# A two-helix minibinder against a DUF4440 domain

The target was a DUF4440 domain-containing protein from Methylophilaceae: MTNSDFNAVATQLNQAWDAAFNVKDHAQVVSFYDDEATVLPAGAGQVNGKDALLTFWQGAIASGIVDHKLELIHAEADGNLAFQRGHWSAAVVNAEGQRQSFSGNVHLLYRKQADGNWKLLSHIWN

The starting design was a 65-residue minibinder: SLSEEETLDLFRSIYDLLMRALDESGVTSPAMRNRFVDYHVEGFGFTPRRRRLFAAVRRERQAAQ

A model of the two together, with the target as the first chain:
């Protein structure tokens, strides 16, 4: 797969991930991950495997994180492995209804599955 | 936050996962393998501490080969 082809794929994957998170469907969010996936949240320890990821993303949604957006900066692929560097943003609404916005850099590693779909193997942000 | 030892253990697991993924995907070109490793350095390299620790793991693993 060429790099230009993967830019379109990464953009679509970002949009699908954002849509799943923003409708609060943590199971659909986790469906984008490889069975061996590792997530490394800002300032925290790793989250390994789909059972832990279900708990993690359910907790993120329950904590009030909304308006998540992934923006592609750069992506590359070589055969069945690919990566994206991007920018993420989101907001948190506290119990008093106050909104605070956050953003940072995100690094995503993808592995192509036997069915041809790309899944997240590594998801790291600051 | 994580201690230095906890961070090194985390980076070891990520490096080893990456190496397995490169091997299983048939990425054999040294240039491309270095590209994927350098990408992870940039991902962790937002601070000098993280860049130093990941570089230390890379050296540790390369010395074991």
């Amino acid at each position: 797969m060429t790099n230009s082809d993967f830019n379109a794929v990464a953009t679509q994957l970002n949009q699908a991930w954002d849509a799943a998170f923003n409708v609060k469907d943590h199971a659909q969010v986790v469906s984008f991950y490889d069975d061996e996936a590792t997530v490394l949240p800002a300032g925290a320890g790793q989250v390994n495997g789909k059972d832990a990821l279900l708990t993690f993303w359910q907790g993120a949604i329950a904590s009030g994180i909304v308006d998540h957006k992934l923006e592609l900066i750069h992506a590359e692929a070589d055969g069945n492995l690919a990566f994206q560097r991007g920018h993420w943003s989101a907001a948190v609404v506290n119990a008093e209804g106050q909104r605070q916005s956050f953003s940072g850099n995100v690094h995503l590693l993808y592995r192509k599955q036997a069915d041809g779909n790309w899944k997240l193997l590594s998801h790291i942000w600051n | 936050s994580l201690s230095e030892e906890e961070t090194l253990d985390l980076f070891r697991s990520i490096y080893d996962l990456l190496m397995r993924a490169l091997d299983e995907s048939g990425v054999t070109s040294p240039a491309m393998r270095n590209r994927f490793v350098d990408y992870h350095v940039e991902g962790f390299g937002f601070t000098p501490r993280r860049r130093r620790l990941f570089a230390a793991v890379r050296r540790e693993r390369q010395a074991a080969q």

The site lay mostly on the target's β-strands, where nonpolar Leu40, Leu81, Phe83, Leu109, Leu121 and Ile124 sat among polar residues such as Glu76, Arg85, His107 and Arg111. All structures and binding outcomes here were predicted by computer, not measured.

Each step altered the parent sequence, meaning the best design up to that point. Substituted residues belong to the binder, and their contact partners to the target.

## Both helices against the sheet

Step 1 put phenylalanine in place of Leu17, which touched target Leu121, and glutamate in place of Tyr39, which lay against Phe83 and His107 and hydrogen-bonded to the Gln84 and Leu108 backbone. Predicted binding worsened sharply. No reliable complex emerged, and neither substitution could be blamed individually.

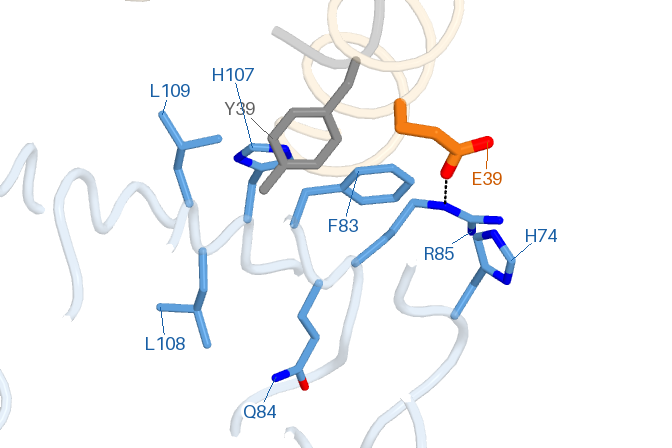
Glutamate (new, orange) in place of Tyr39 (old, gray), with target residues in blue, including Phe83, Arg85 and His107. In every panel, a dashed line is a polar contact in that particular model; a bond that most other predictions lack is treated as absent in the text.

Step 2 put leucine in place of Phe44, a helix 2 residue resting on target Leu40 and Ile124. As modeled, this appeared to impair binding severely. The binder's position became uncertain, perhaps because this sequence depended on the ring's larger surface.

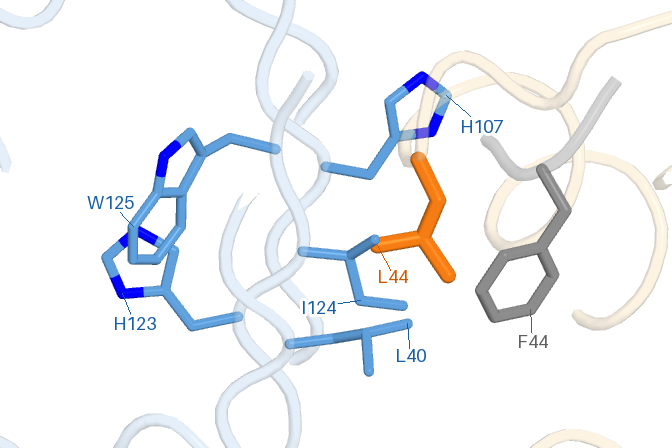
Leucine in place of Phe44, overlaid on the earlier pose, near target Leu40 and Ile124.

Step 3 altered helix 1, with tyrosine in place of Leu22, which touched target Leu81, and glutamine in place of Ser25, which touched Asn80. By prediction, the variant might well bind far less tightly than the parent sequence. It lacked a dependable pose; either larger side chain could have been a poor fit.

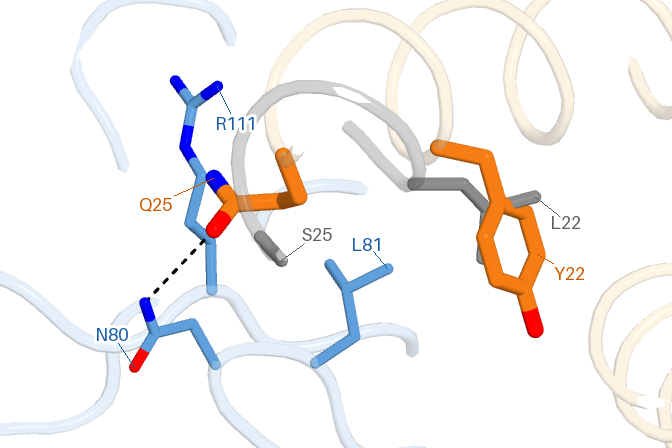
Tyrosine in place of Leu22 and glutamine in place of Ser25, near target Asn80 and Leu81.

Step 4 brought glutamine in place of Glu24, which formed a salt bridge with target Arg111 but sat near like-charged Glu36, and arginine in place of His40, which grazed Leu109, Ser122 and Ile124. The pair seemed to strongly disfavor the predicted complex, leaving no trustworthy structure. Losing the bridge or burying a charge might each have been costly.

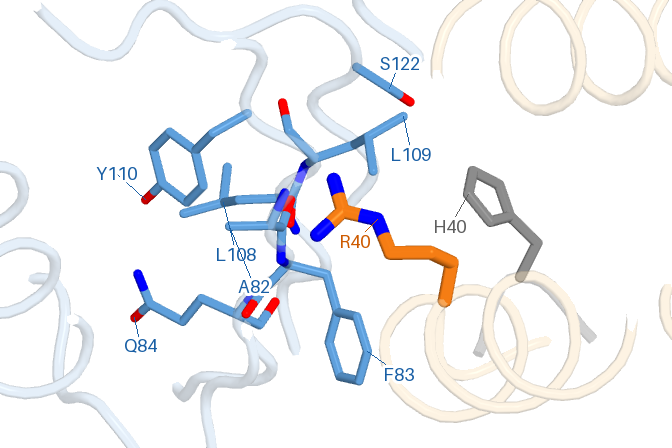
Arginine in place of His40, overlaid on the earlier pose, near target Phe83, Leu109 and Ser122.

Step 5 put tyrosine in place of Ser25, beside target Asn80, and glutamine in place of Phe46, a loop residue lying on Asn105, His107 and Asn126. Computed binding deteriorated steeply. With the docking unresolved, crowding at 25 and lost aromatic contact at 46 both remained possible causes.

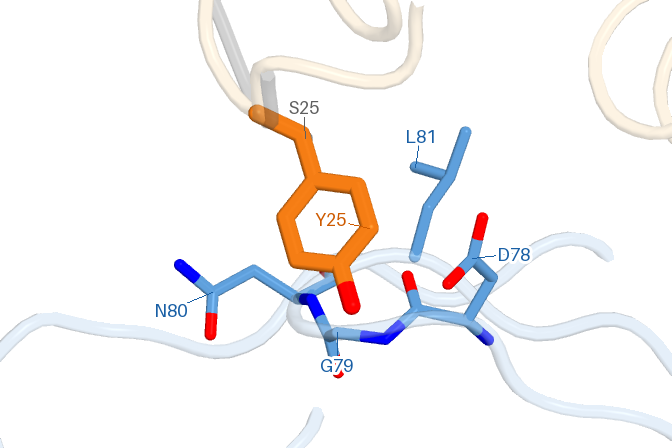
Tyrosine in place of Ser25, overlaid on the earlier pose, near target Asn80 and Leu81.

Step 6 put threonine in place of Leu22, the neighbor of target Leu81. The computed consequence was much weaker binding, without a credible pose. Threonine is shorter, more polar and less suited to helices, so the contact probably depended on leucine's shape and hydrophobicity.

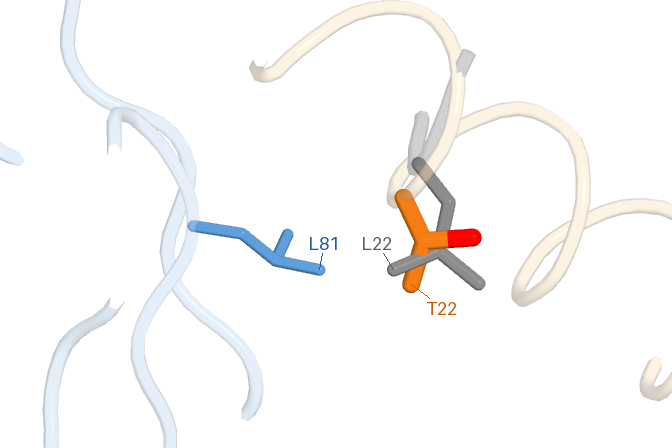
Threonine in place of Leu22, beside target Leu81.

## The patches at Leu121, Phe83 and His107

Step 7 combined phenylalanine in place of Leu17, on target Leu121, with isoleucine in place of Gly43, which only brushed His107. The modeled pair appeared to enhance binding greatly, and both were carried forward. Phe17 reached Thr38 as well as Leu121. Ile43 settled against Asn105, Val106, His107 and Ile124, its backbone hydrogen-bonding to Asn126. Binder Tyr39 lost its Gln84 contacts, but covering more of the sheet plausibly outweighed that.

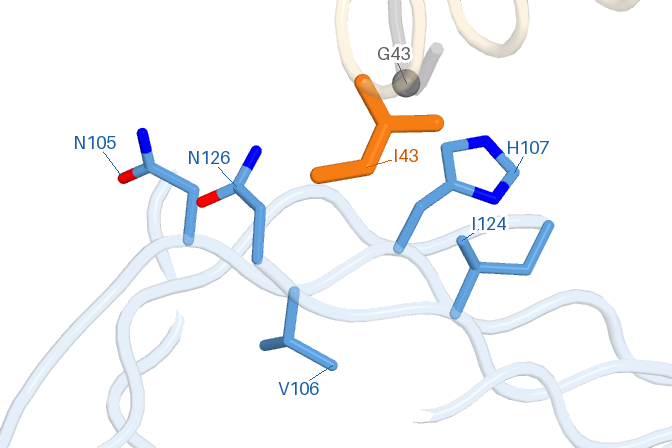
Isoleucine in place of Gly43, among target Asn105, Val106, His107, Ile124 and Asn126.

Step 8 put lysine in place of Leu10, which touched target Leu40 and Gln46, and serine in place of Phe36, which covered Leu81, Ala82, Phe83 and Leu109. This variant was expected to bind far less tightly and could not be placed with confidence. Both substitutions removed hydrophobic contact, a likely cause.

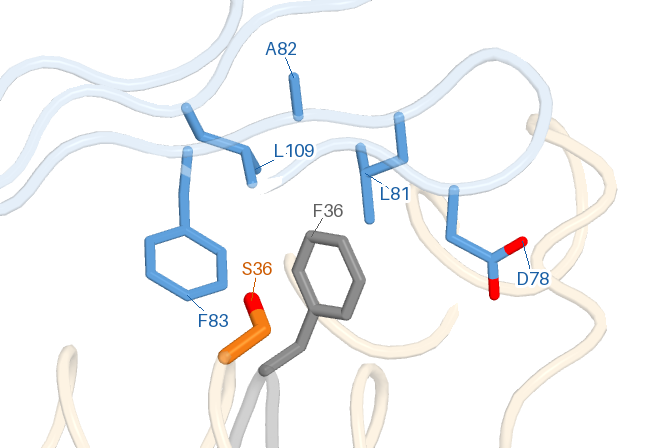
Serine in place of Phe36, near target Leu81, Ala82, Phe83 and Leu109.

Step 9 introduced aspartate in place of Phe17, on target Thr38 and Leu121, and glutamine in place of Met32, on Asp78. Together they seemed to disfavor the modeled complex heavily, and its geometry was uncertain. A carboxylate facing Leu121 would be costly to desolvate, although the glutamine might have contributed.

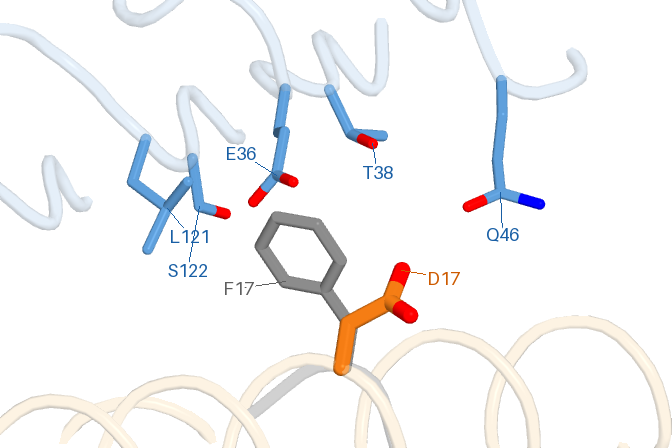
Aspartate in place of Phe17, near target Glu36, Thr38 and Leu121.

## The end of helix 2

Step 10 returned to leucine in place of Phe44, whose ring still touched target Leu40 and Ile124. Relative to the parent sequence, predicted binding improved, and the substitution was kept. Leu44 touched only Ile124, so contacts did not explain the gain. The contrast with step 2 suggested that the smaller residue needed support from binder Phe17, Ile43 or both.

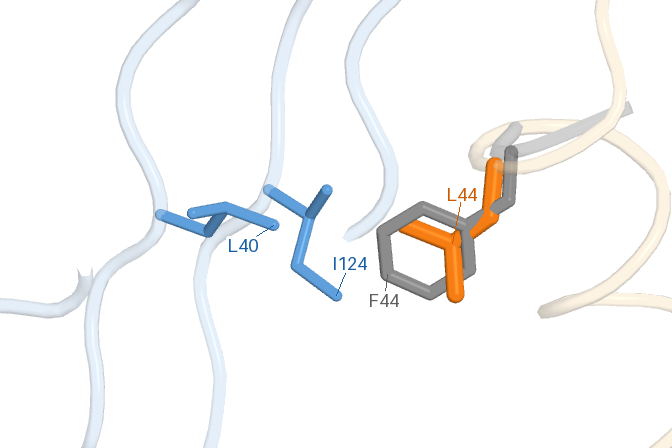
Leucine in place of Phe44, near target Leu40 and Ile124.

Step 11 put phenylalanine in place of Ile43, which lay on target Asn105, Val106, His107 and Ile124. The consequence was a large drop in predicted binding. Phe43 lost Ile124 and the backbone hydrogen bond to Asn126, and binder Phe46 also left Asn126. The ring was probably too bulky to seat this end of the helix.

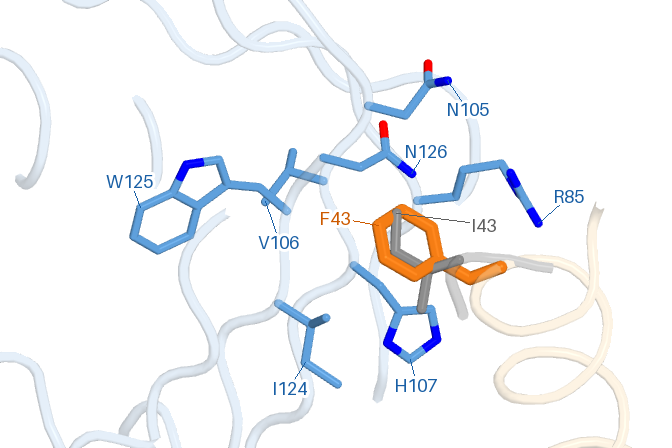
Phenylalanine in place of Ile43, near target Asn105, His107, Ile124 and Asn126.

Step 12 put lysine in place of Phe36, on the target's Leu81, Phe83 and Leu109 patch, and alanine in place of Glu42, salt-bridged to Arg85. In the model this appeared to impair binding badly, giving no reliable arrangement. As in step 8, losing the ring was a suspect, though here an ion pair went too.

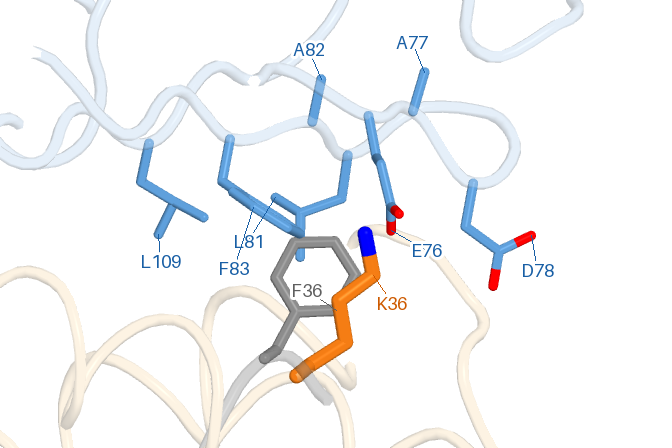
Lysine in place of Phe36, overlaid on the earlier pose, near target Leu81, Phe83 and Leu109.

Step 13 put valine in place of Ile43, again over target Asn105, Val106, His107 and Ile124. This variant was predicted to bind about as tightly as the parent sequence, which was retained. Val43 kept those partners, while the backbone hydrogen bond to Asn126 passed to binder Glu42. A compact, β-branched side chain apparently sufficed.

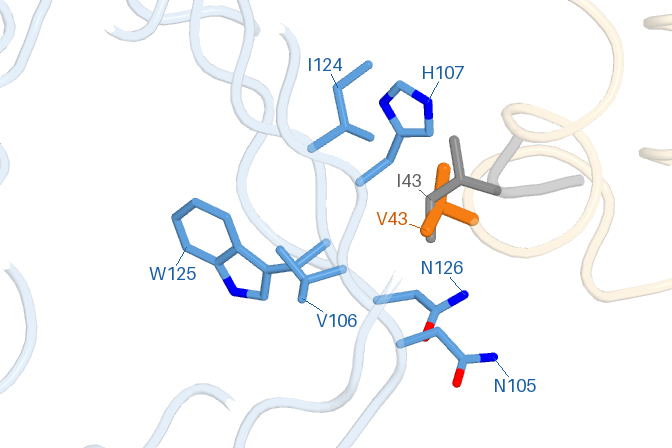
Valine in place of Ile43, near target Asn105, Val106, His107 and Ile124.

## Arg85 and the surrounding face

Step 14 paired glutamate in place of Tyr39, by then touching target Phe83, Arg85 and His107, with isoleucine in place of Glu42, the salt-bridge partner of Arg85. The pair seemed to favor the predicted complex and entered the parent sequence. Glu39 took over the bridge and still touched Phe83, while Ile42 only skimmed Arg85. The relocated charge might have paired better, despite binder Arg35 now lying near Arg85, but neither substitution was tested alone.

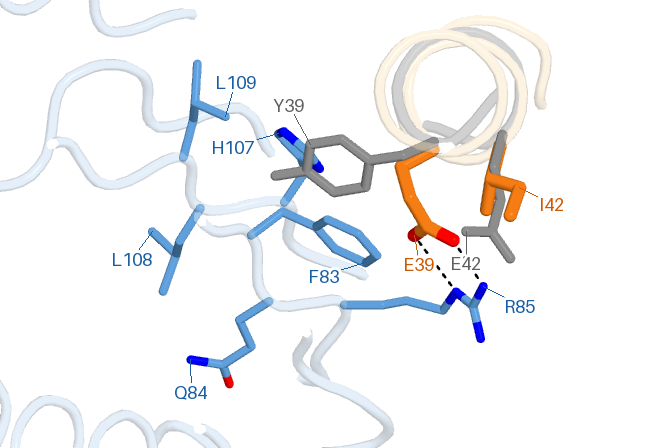
Glutamate in place of Tyr39 and isoleucine in place of Glu42, near target Phe83, Arg85 and His107.

Step 15 put tyrosine in place of Phe17, on target Thr38 and Leu121. Computed binding persisted essentially unchanged, and phenylalanine stayed. Tyr17 kept both contacts and added hydrogen bonds to the Glu36 and Leu121 backbone, which perhaps only repaid the cost of desolvating its hydroxyl.

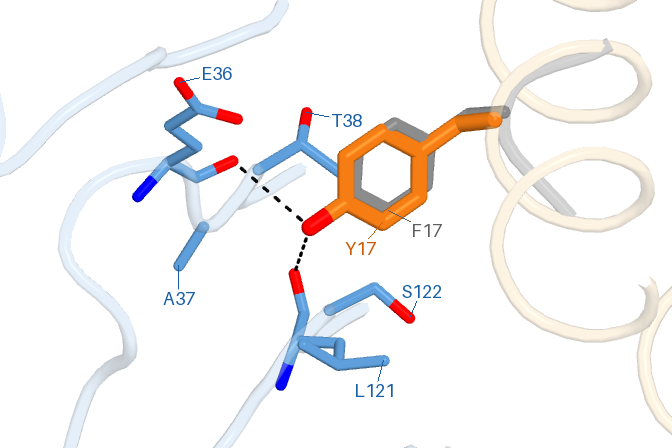
Tyrosine in place of Phe17, near target Glu36, Thr38 and Leu121.

Step 16 put tryptophan in place of Glu39, which touched target Phe83 and paired with Arg85. Predicted binding worsened greatly. Trp39 lay against both residues but could not form a salt bridge. With binder Glu42 already gone, Arg85 had no acidic partner, which likely mattered more than the added bulk could offset.

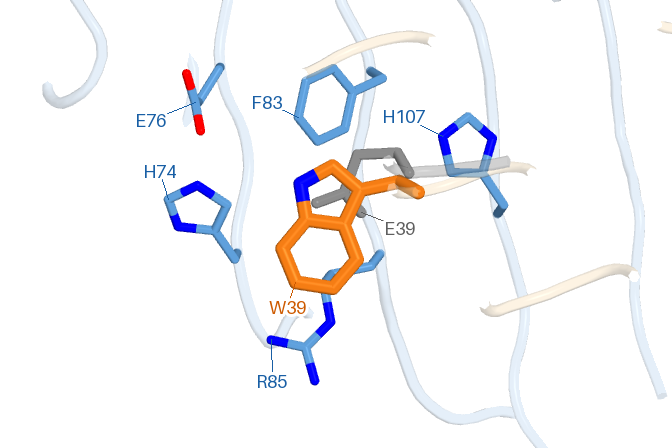
Tryptophan in place of Glu39, near target Phe83 and Arg85.

Step 17 put valine in place of Ser25, beside target Asn80 and Leu81, and glycine in place of Ile43, on the His107 and Ile124 patch. Modeled binding appeared severely impaired, with no well-defined pose. Glycine presumably left that patch uncovered, though valine might also have fitted poorly.

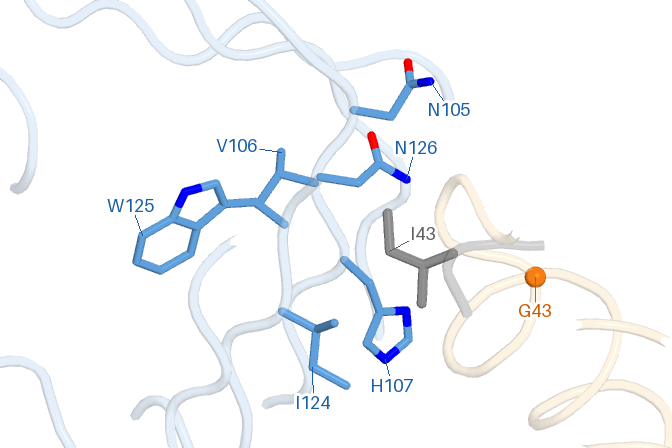
Glycine in place of Ile43, overlaid on the earlier pose, near target Asn105, His107 and Ile124.

Step 18 put valine in place of Ser13, hydrogen-bonded to target Gln46, and aspartate in place of Glu39, the partner of Arg85. The variant was expected to bind far less tightly, and its placement was unreliable. Valine lacks the hydroxyl, and aspartate might have been too short to reach Arg85; the effects could not be separated.

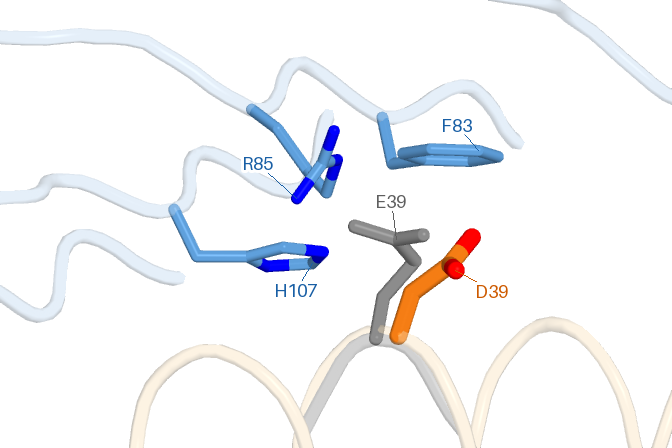
Aspartate in place of Glu39, near target Phe83, Arg85 and His107.

## The whole interface

The best design came from step 14 and carried Phe17, Glu39, Ile42, Ile43 and Leu44. It had a confidently modeled interface and was predicted to bind far better than the start.

Its sequence was: SLSEEETLDLFRSIYDFLMRALDESGVTSPAMRNRFVDEHVIILGFTPRRRRLFAAVRRERQAAQ

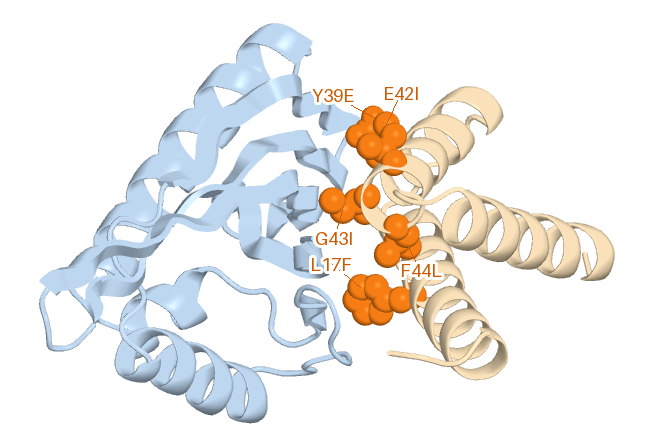
The final complex, with target pale blue, binder pale orange and side chains differing from the start as orange spheres.

The predictions favored a compact, β-branched hydrophobic residue at binder position 43, over target His107 and Ile124, and an aromatic ring at 17, over Thr38 and Leu121. They favored leucine at 22 against Leu81, and an acidic partner for Arg85, best supplied by Glu39 alongside Ile42. Leucine at 44 was preferred only with Phe17 and Ile43 present. Paired substitutions suggested, less firmly, keeping Phe36 on the Leu81, Phe83 and Leu109 patch, a small serine at 25, and Glu24 opposite Arg111.

The predictions argued against phenylalanine at 43, threonine at 22, tryptophan at the expense of the Arg85 salt bridge and, more tentatively, polar or charged side chains facing the target's nonpolar patches.